Interface edits in a minibinder against a methyltransferase domain-containing protein

The target was a methyltransferase domain-containing protein from Pseudomonadota.

Target sequence: MPRVVTSMAIEPASKLDTFYAVEDPWNYDTTPDDSVRLARLLSALPNRTYDRTLEIGCGNGFVTLNLPGKEVVGLDISEIAVEWARNKAAKRSDADRFLFDQCSLFDLSSERYGQFDLVVICGVLYPQYVGRGFSLVQIVIDRLLRKHGILASVHIDDWCPWRFPYTLLNADLSPYRQYVHRLEVMEK

Starting minibinder sequence: MKEKVKILKEGMKDMDEEIKEKLLDKVISSGSEEIYQALLIALKMYKNSGVTAEEVLDVMMSFN

Predicted structure:
């Protein structure tokens, strides 16, 4: 959960690139609340083998690097954030599991990236980022999910008005700094 | 508005004329910056994300 609300999705990535000039601008690596939220996300996922995992809005890779999957793809609009994520991944013994790429939510396609057993979306689906385009974003995400694939969504409850039409497997409302995060784990 | 219409027409140049007309009419008749921005996003997804012209139309016509 960022304390800083970034600009709408149409706003240029350069604003986010300035923010990500510091490796961990959200202090994910050092903030206990962020570690607790990561643990809650991971524990809420069904106990199964995941072949391909996607995180949309990966930032500097804090969540991505801890996700299950033989292959884990992290996408973010900020090239600087992606570069920090790549550098963090390169230090790991399992670095080959991870692919980080600069990609806007609105350029994302299954033709380019294939399909996934797990899609994770944290802090992306807000009106200031997707505007009135949520129905189209939903269509694209649906095409990225394999049949029976898992969608895990973590958003500030008051800020994200949208729900996916999938089977809800797990849901949680938890405090995060001054906000309440809504975690939803769903099966397509 | 003339500049916005030019931008939108370029993004829709490969669409059926009936769909183009409906989409342009939606933006122009609304006079809404929000509706214009929604169509810009939709056209980007049409170009790059495999969203169809019909899906763009359906979503845009759902707005008040």
């Amino acid at each position: 959960m960022p304390r800083v609300v970034t600009s709408m999705a149409i706003e240029p990535a350069s604003k986010l690139d300035t923010f990500y000039a510091v490796e961990d601008p959200w202090n994910y690596d050092t903030t206990p609340d962020d570690s607790v939220r990561l643990a809650r996300l991971l524990s809420a996922l069904p106990n199964r083998t995941y072949d391909r995992t996607l995180e949309i809005g990966c930032g500097n890779g804090f969540v991505t690097l801890n996700l299950p999957g033989k292959e884990v793809v992290g996408l973010d609009i900020s090239e600087i954030a992606v570069e920090w994520a790549r550098n963090k991944a390169a230090k790991r013994s399992d670095a080959d599991r991870f692919l980080f790429d600069q990609c806007s939510l609105f350029d994302l396609s299954s033709e380019r990236y294939g399909q996934f057993d797990l899609v994770v979306i944290c802090g992306v689906l807000y009106p200031q980022y997707v505007g009135r385009g949520f129905s189209l974003v939903q269509i694209v995400i649906d095409r990225l999910l394999r049949k029976h694939g898992i969608l895990a969504s973590v958003h500030i409850d008051d800020w994200c008005p949208w729900r996916f039409p999938y089977t809800l497997l797990n849901a949680d409302l938890s405090p995060y700094r001054q906000y309440v995060h809504r975690l939803e784990v769903m099966e397509k | 508005m003339k500049e916005k219409v030019k931008i939108l027409k370029e993004g829709m140049k490969d669409m059926d004329e009936e769909i183009k007309e409906k989409l342009l009419d939606k933006v122009i008749s609304s006079g809404s910056e929000e509706i214009y921005q929604a169509l810009l996003i939709a056209l980007k997804m049409y170009k790059n994300s495999g969203v169809t012209a019909e899906e763009v139309l359906d979503v845009m016509m759902s707005f008040n």

All structures and binding effects described here were computed, and none was measured.

Trial 1 changed binder alanine 42 to glycine and phenylalanine 63 to leucine, giving a predicted gain. Position 42, in helix 3, still only grazed target Leu136, and Leu63, in the terminal loop, lay against target Arg132 as the aromatic ring had. These similar contacts did not explain the gain. Both edits entered the running best.

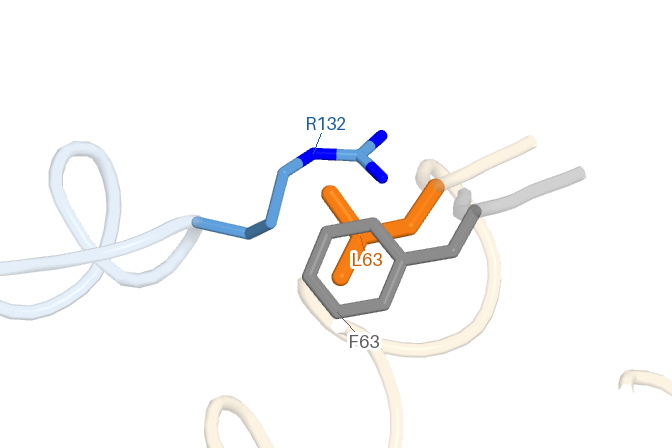
Binder phenylalanine 63 to leucine beside target Arg132, with the old side chain gray, the new one orange and the target blue. Throughout, dashed lines are the polar contacts of just the one model drawn; the description keeps to bonds found in a majority of the models.

Trial 2 changed isoleucine 41 to leucine and leucine 63 to arginine, and predicted binding was far weaker. In helix 3, binder Leu41 kept the contact with target Phe106 but lost Ile10. Binder Arg63 made no lasting contact where leucine had met target Arg132, possibly because the positive charges repelled each other. Neither edit was kept.

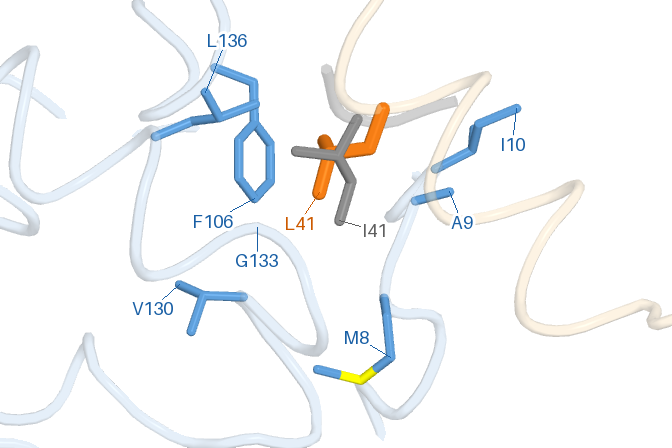
Binder isoleucine 41 to leucine, with target residues including Ile10, Phe106 and Leu136.

In trial 3, alanine 38 to serine and glutamate 55 to aspartate produced a large predicted loss and were discarded. Binder Ser38, in helix 3, only brushed target Arg132, against which alanine had rested. Binder Asp55, in helix 4, retained both the contact with target Ile139 and the salt bridge to Arg143. Looser packing at 38 or the shorter reach of aspartate may have been responsible.

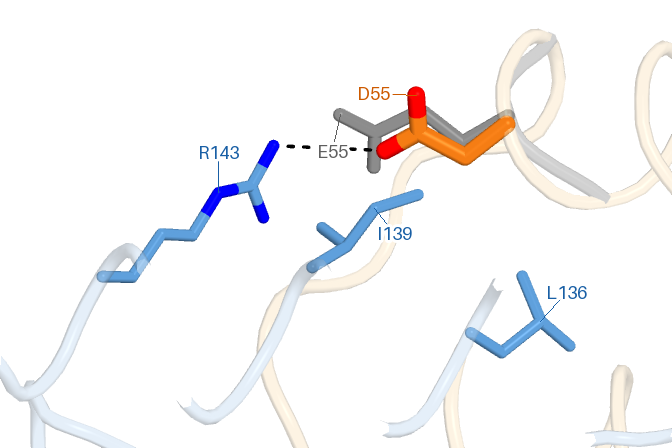
Binder glutamate 55 to aspartate, with target Leu136, Ile139 and Arg143.

Trial 4 combined lysine 44 to alanine with serine 49 to glycine and was predicted to bind far worse, leaving the running best unchanged. The binder could no longer be placed reliably on the target. Its Lys44 had leaned on target Phe106, and its Ser49 had hydrogen-bonded to the backbone of target Phe106 and Leu108. Trimming both side chains probably deprived helix 3 of an anchor.

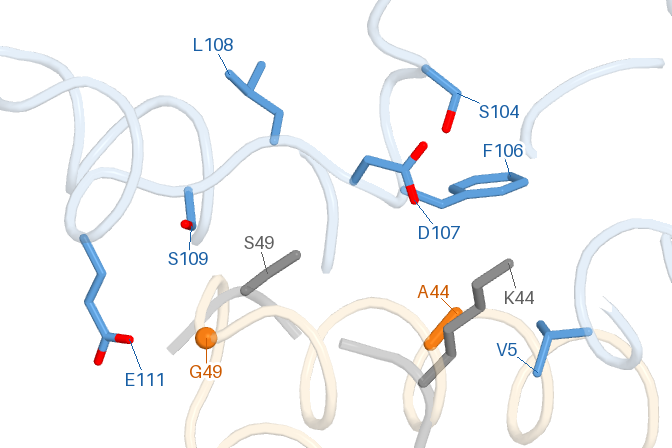
Binder lysine 44 to alanine and serine 49 to glycine, near target Phe106, Asp107 and Leu108.

Trial 5, glutamate 34 to leucine with glycine 42 to asparagine, was predicted to be highly damaging and was set aside. No dependable binding arrangement emerged. Leucine removed a negative charge from helix 3 beside target Arg132, while asparagine may have crowded a polar group against the hydrophobic target Leu136.

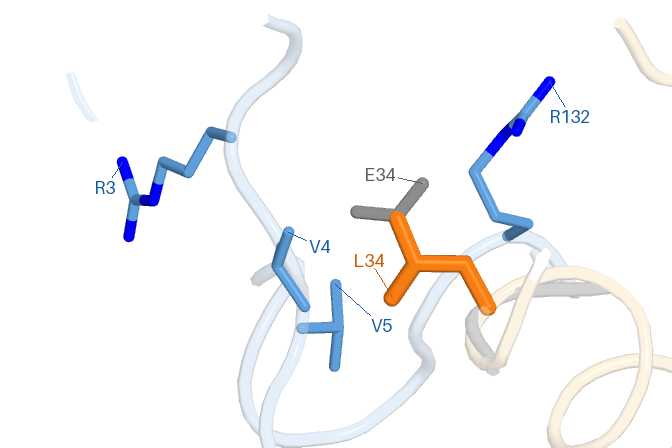
Binder glutamate 34 to leucine, overlaid on the earlier design's pose, with target Arg3, Val4, Val5 and Arg132.

Trial 6 changed methionine 12 to leucine and returned glycine 42 to alanine. Predicted binding was weaker, and both edits were dropped. Position 12, in helix 1, had no persistent target contact in either form. Binder Ala42 grazed target Leu136 as glycine had, but neighbouring binder Ile41 lost contact with target Ile10. This suggested a preference for glycine at 42, although an effect of the other edit on the fold remained possible.

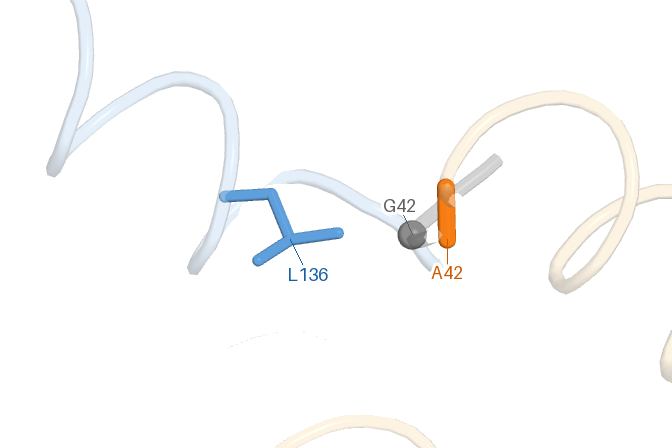
Binder glycine 42 to alanine beside target Leu136.

In trial 7, methionine 45 to leucine and glutamate 55 to leucine brought a large predicted loss, and the binder's position became uncertain. Binder Met45 had extended from helix 3 across target Phe106, Leu136, Val137 and Val140, a hydrophobic patch that a shorter, branched leucine might fit poorly. Leucine at 55 also could not form the salt bridge to target Arg143. Neither edit was retained.

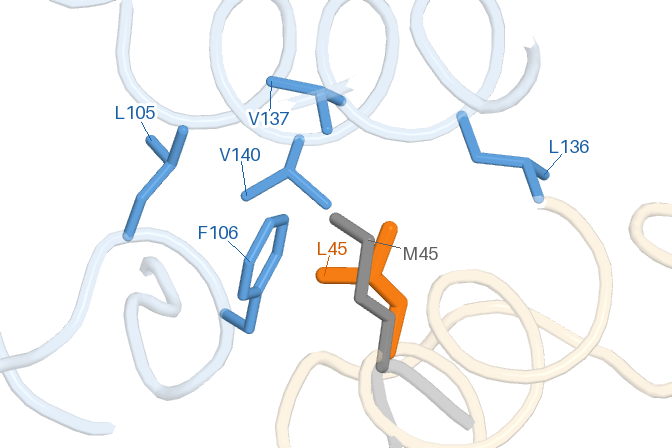
Binder methionine 45 to leucine, with target Leu105, Phe106, Leu136, Val137 and Val140.

Trial 8 paired glutamate 34 to lysine with asparagine 64 to aspartate. The variant was predicted to bind far worse and was discarded, with no trustworthy model of the complex. Binder Glu34 had lain against target Arg132, which the terminal Asn64 had only skimmed. Reversing the charge at 34 plausibly introduced repulsion, though the edits were not tested separately.

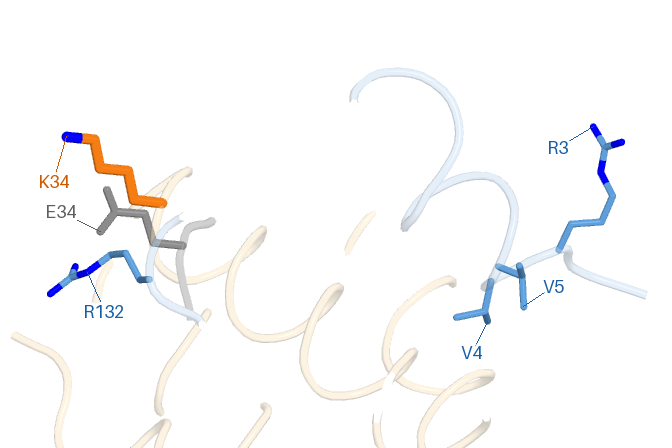
Binder glutamate 34 to lysine, with target Arg3, Val4, Val5 and Arg132.

Trial 9 changed serine 49 to threonine and valine 59 to alanine, for a predicted loss. Binder Thr49 touched target Phe106, Asp107, Leu108 and Val140 but lacked serine's hydrogen bonds to the backbone, perhaps because its methyl group displaced the hydroxyl. In helix 4, binder Ala59 kept target Leu136 but lost Ser135. Binder Ile41 and Met45 also lost target Ile10 and Val140, respectively. The running best stood.

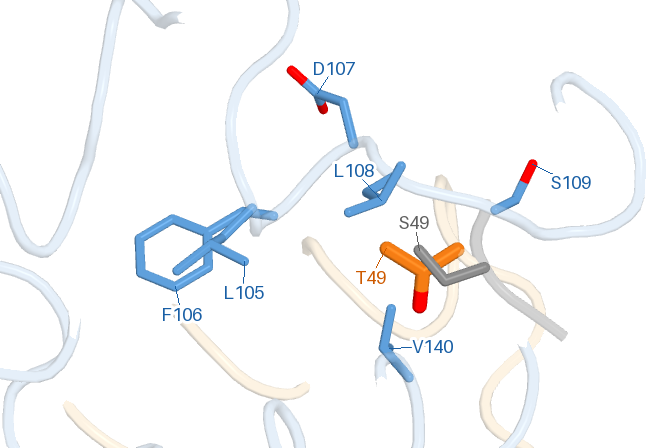
Binder serine 49 to threonine, with target residues including Phe106, Asp107, Leu108 and Val140.

With isoleucine 35 to valine and isoleucine 41 to glutamine in trial 10, predicted binding was weaker. Position 35, in helix 3, remained in marginal contact with target Arg132. Binder Gln41 still met target Phe106 but no longer Ile10, and its polar amide may have suited these hydrophobic neighbours poorly. The edits were not kept.

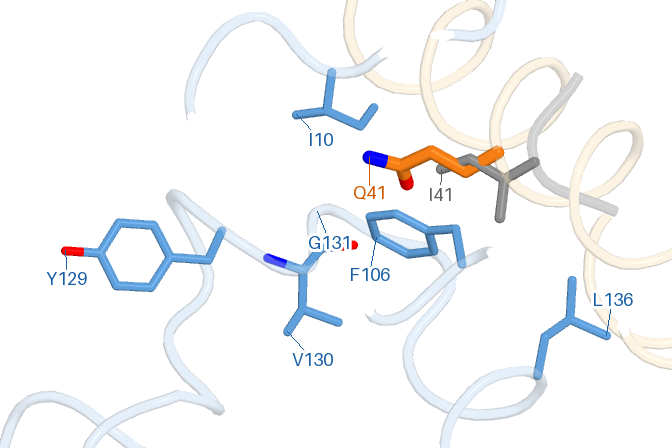
Binder isoleucine 41 to glutamine, with target residues including Ile10, Phe106 and Val130.

Trial 11, glutamine 37 to glutamate with lysine 44 to histidine, was predicted to be advantageous. In helix 3, binder Glu37 formed a hydrogen bond to target Thr6, where glutamine had made no stable contact. Binder His44 stayed against target Phe106 and added a hydrogen bond to Asp107, as a ring that can donate such bonds is suited to do. Together these changes apparently outweighed the loss of binder Ile41's contact with target Ile10 and binder Asn48's hydrogen bond to target Asp107. Both edits joined the running best.

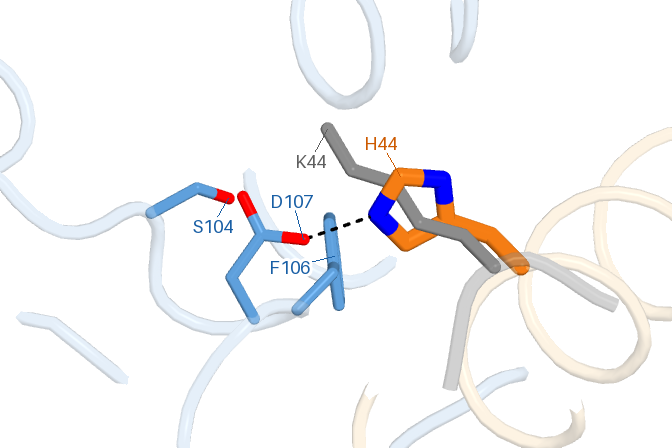
Binder lysine 44 to histidine, with target Ser104, Phe106 and Asp107.

Trial 12 changed glutamate 33 to alanine and glutamate 55 to glutamine. The variant was predicted to bind worse and was dropped. Position 33, in helix 3, had no consistent target contact before or after. Binder Gln55 still met target Ile139, but a neutral hydrogen bond replaced the salt bridge to Arg143, suggesting that the charge mattered. The backbone of binder Asn64 also lost a hydrogen bond to target Arg132 that was present in the running best.

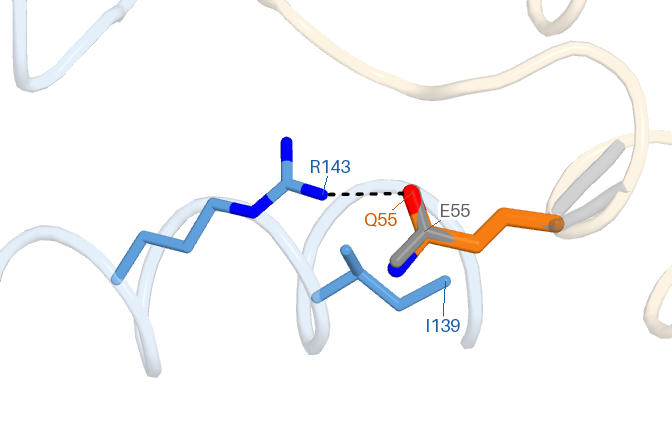
Binder glutamate 55 to glutamine, with target Ile139 and Arg143.

In trial 13, isoleucine 41 to leucine and asparagine 64 to methionine were predicted to be tolerated, with binding about unchanged, and the running best was retained. Binder Leu41 reached target Leu136 as well as Phe106, and binder His44 gained a hydrogen bond to the target Phe106 backbone. In exchange, target Arg132 lost its contact with binder Ala38 and its hydrogen bond to the binder backbone at 64. This result pointed to arginine at 63 as the likelier cause of the loss in trial 2, although the backgrounds differed.

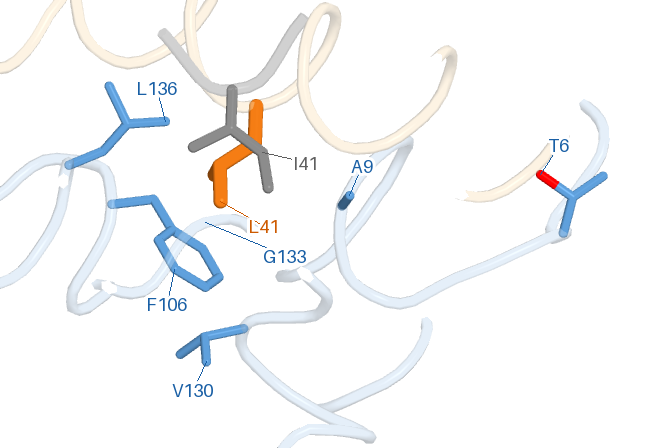
Binder isoleucine 41 to leucine, with target residues including Thr6, Phe106 and Leu136.

Trial 14 combined glycine 42 to serine with serine 49 to lysine, and predicted binding was far weaker. No well-defined complex was obtained, and neither edit was adopted. A long, charged lysine probably could not reproduce serine's close hydrogen bonds to the backbone of target Phe106 and Leu108, while serine at 42 added a polar group near target Leu136.

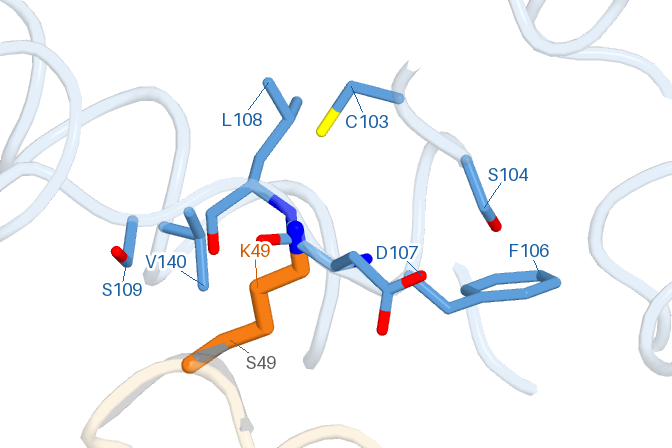
Binder serine 49 to lysine, overlaid on the earlier design's pose, near target Phe106, Asp107 and Leu108.

Trial 15 returned histidine 44 to lysine and changed leucine 63 to tyrosine, giving a large predicted loss. Binder Lys44 stayed against target Phe106 but lacked the hydrogen bond to Asp107, which binder Asn48 took over. Binder Tyr63 lay against target Arg132 and hydrogen-bonded to its backbone, while binder Asn64 lost its own bond to that residue. These exchanges did not explain the size of the loss. Both edits were discarded.

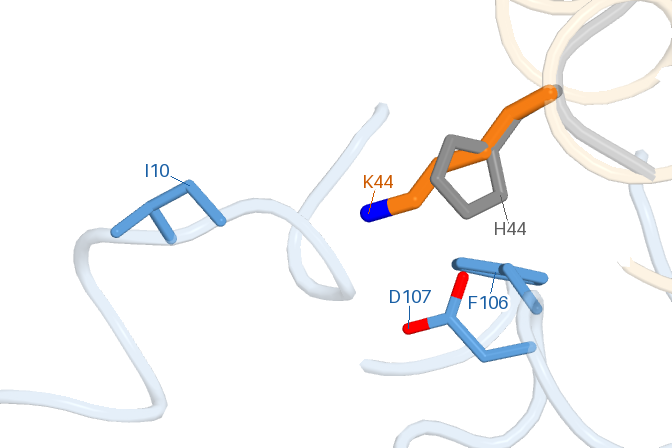
Binder histidine 44 to lysine, with target Ile10, Phe106 and Asp107.

The overall best design came from trial 11 and carried glutamine 37 to glutamate, alanine 42 to glycine, lysine 44 to histidine and phenylalanine 63 to leucine. It was predicted to bind far better than the starting design, with a confidently modelled interface.

Final sequence: MKEKVKILKEGMKDMDEEIKEKLLDKVISSGSEEIYEALLIGLHMYKNSGVTAEEVLDVMMSLN

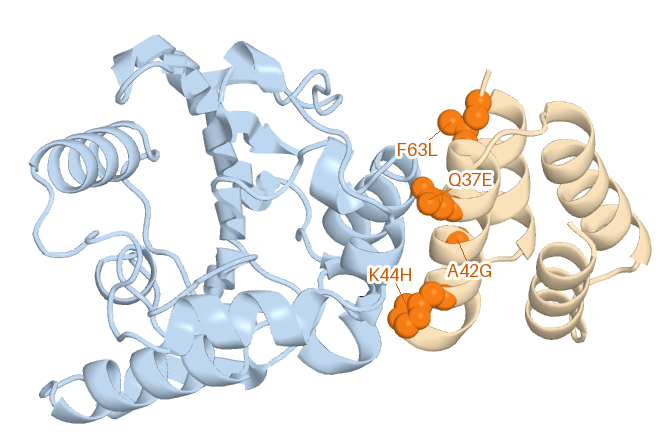
The whole final complex, with the target pale blue, the binder pale orange and the side chains that differ from the start as orange spheres.

Overall, the predictions favored a binder whose helices 3 and 4 covered the hydrophobic surface around target Phe106 and Leu136, using methionine at 45, isoleucine or leucine at 41, valine at 59 and glycine at 42. Around this patch, they favored serine at 49 for the target backbone, glutamate at 55 for target Arg143, and histidine at 44 together with glutamate at 37 for target Asp107 and Thr6. Target Arg132 was best matched by binder Glu34, Ala38 and Leu63. The predictions disfavored positive charges near that arginine, polar side chains at 38, 41 or 42, a shorter or neutral residue at 55, and the replacements tried for binder Met45 and Ser49. Because every trial paired two edits, these preferences for single positions remained inferences.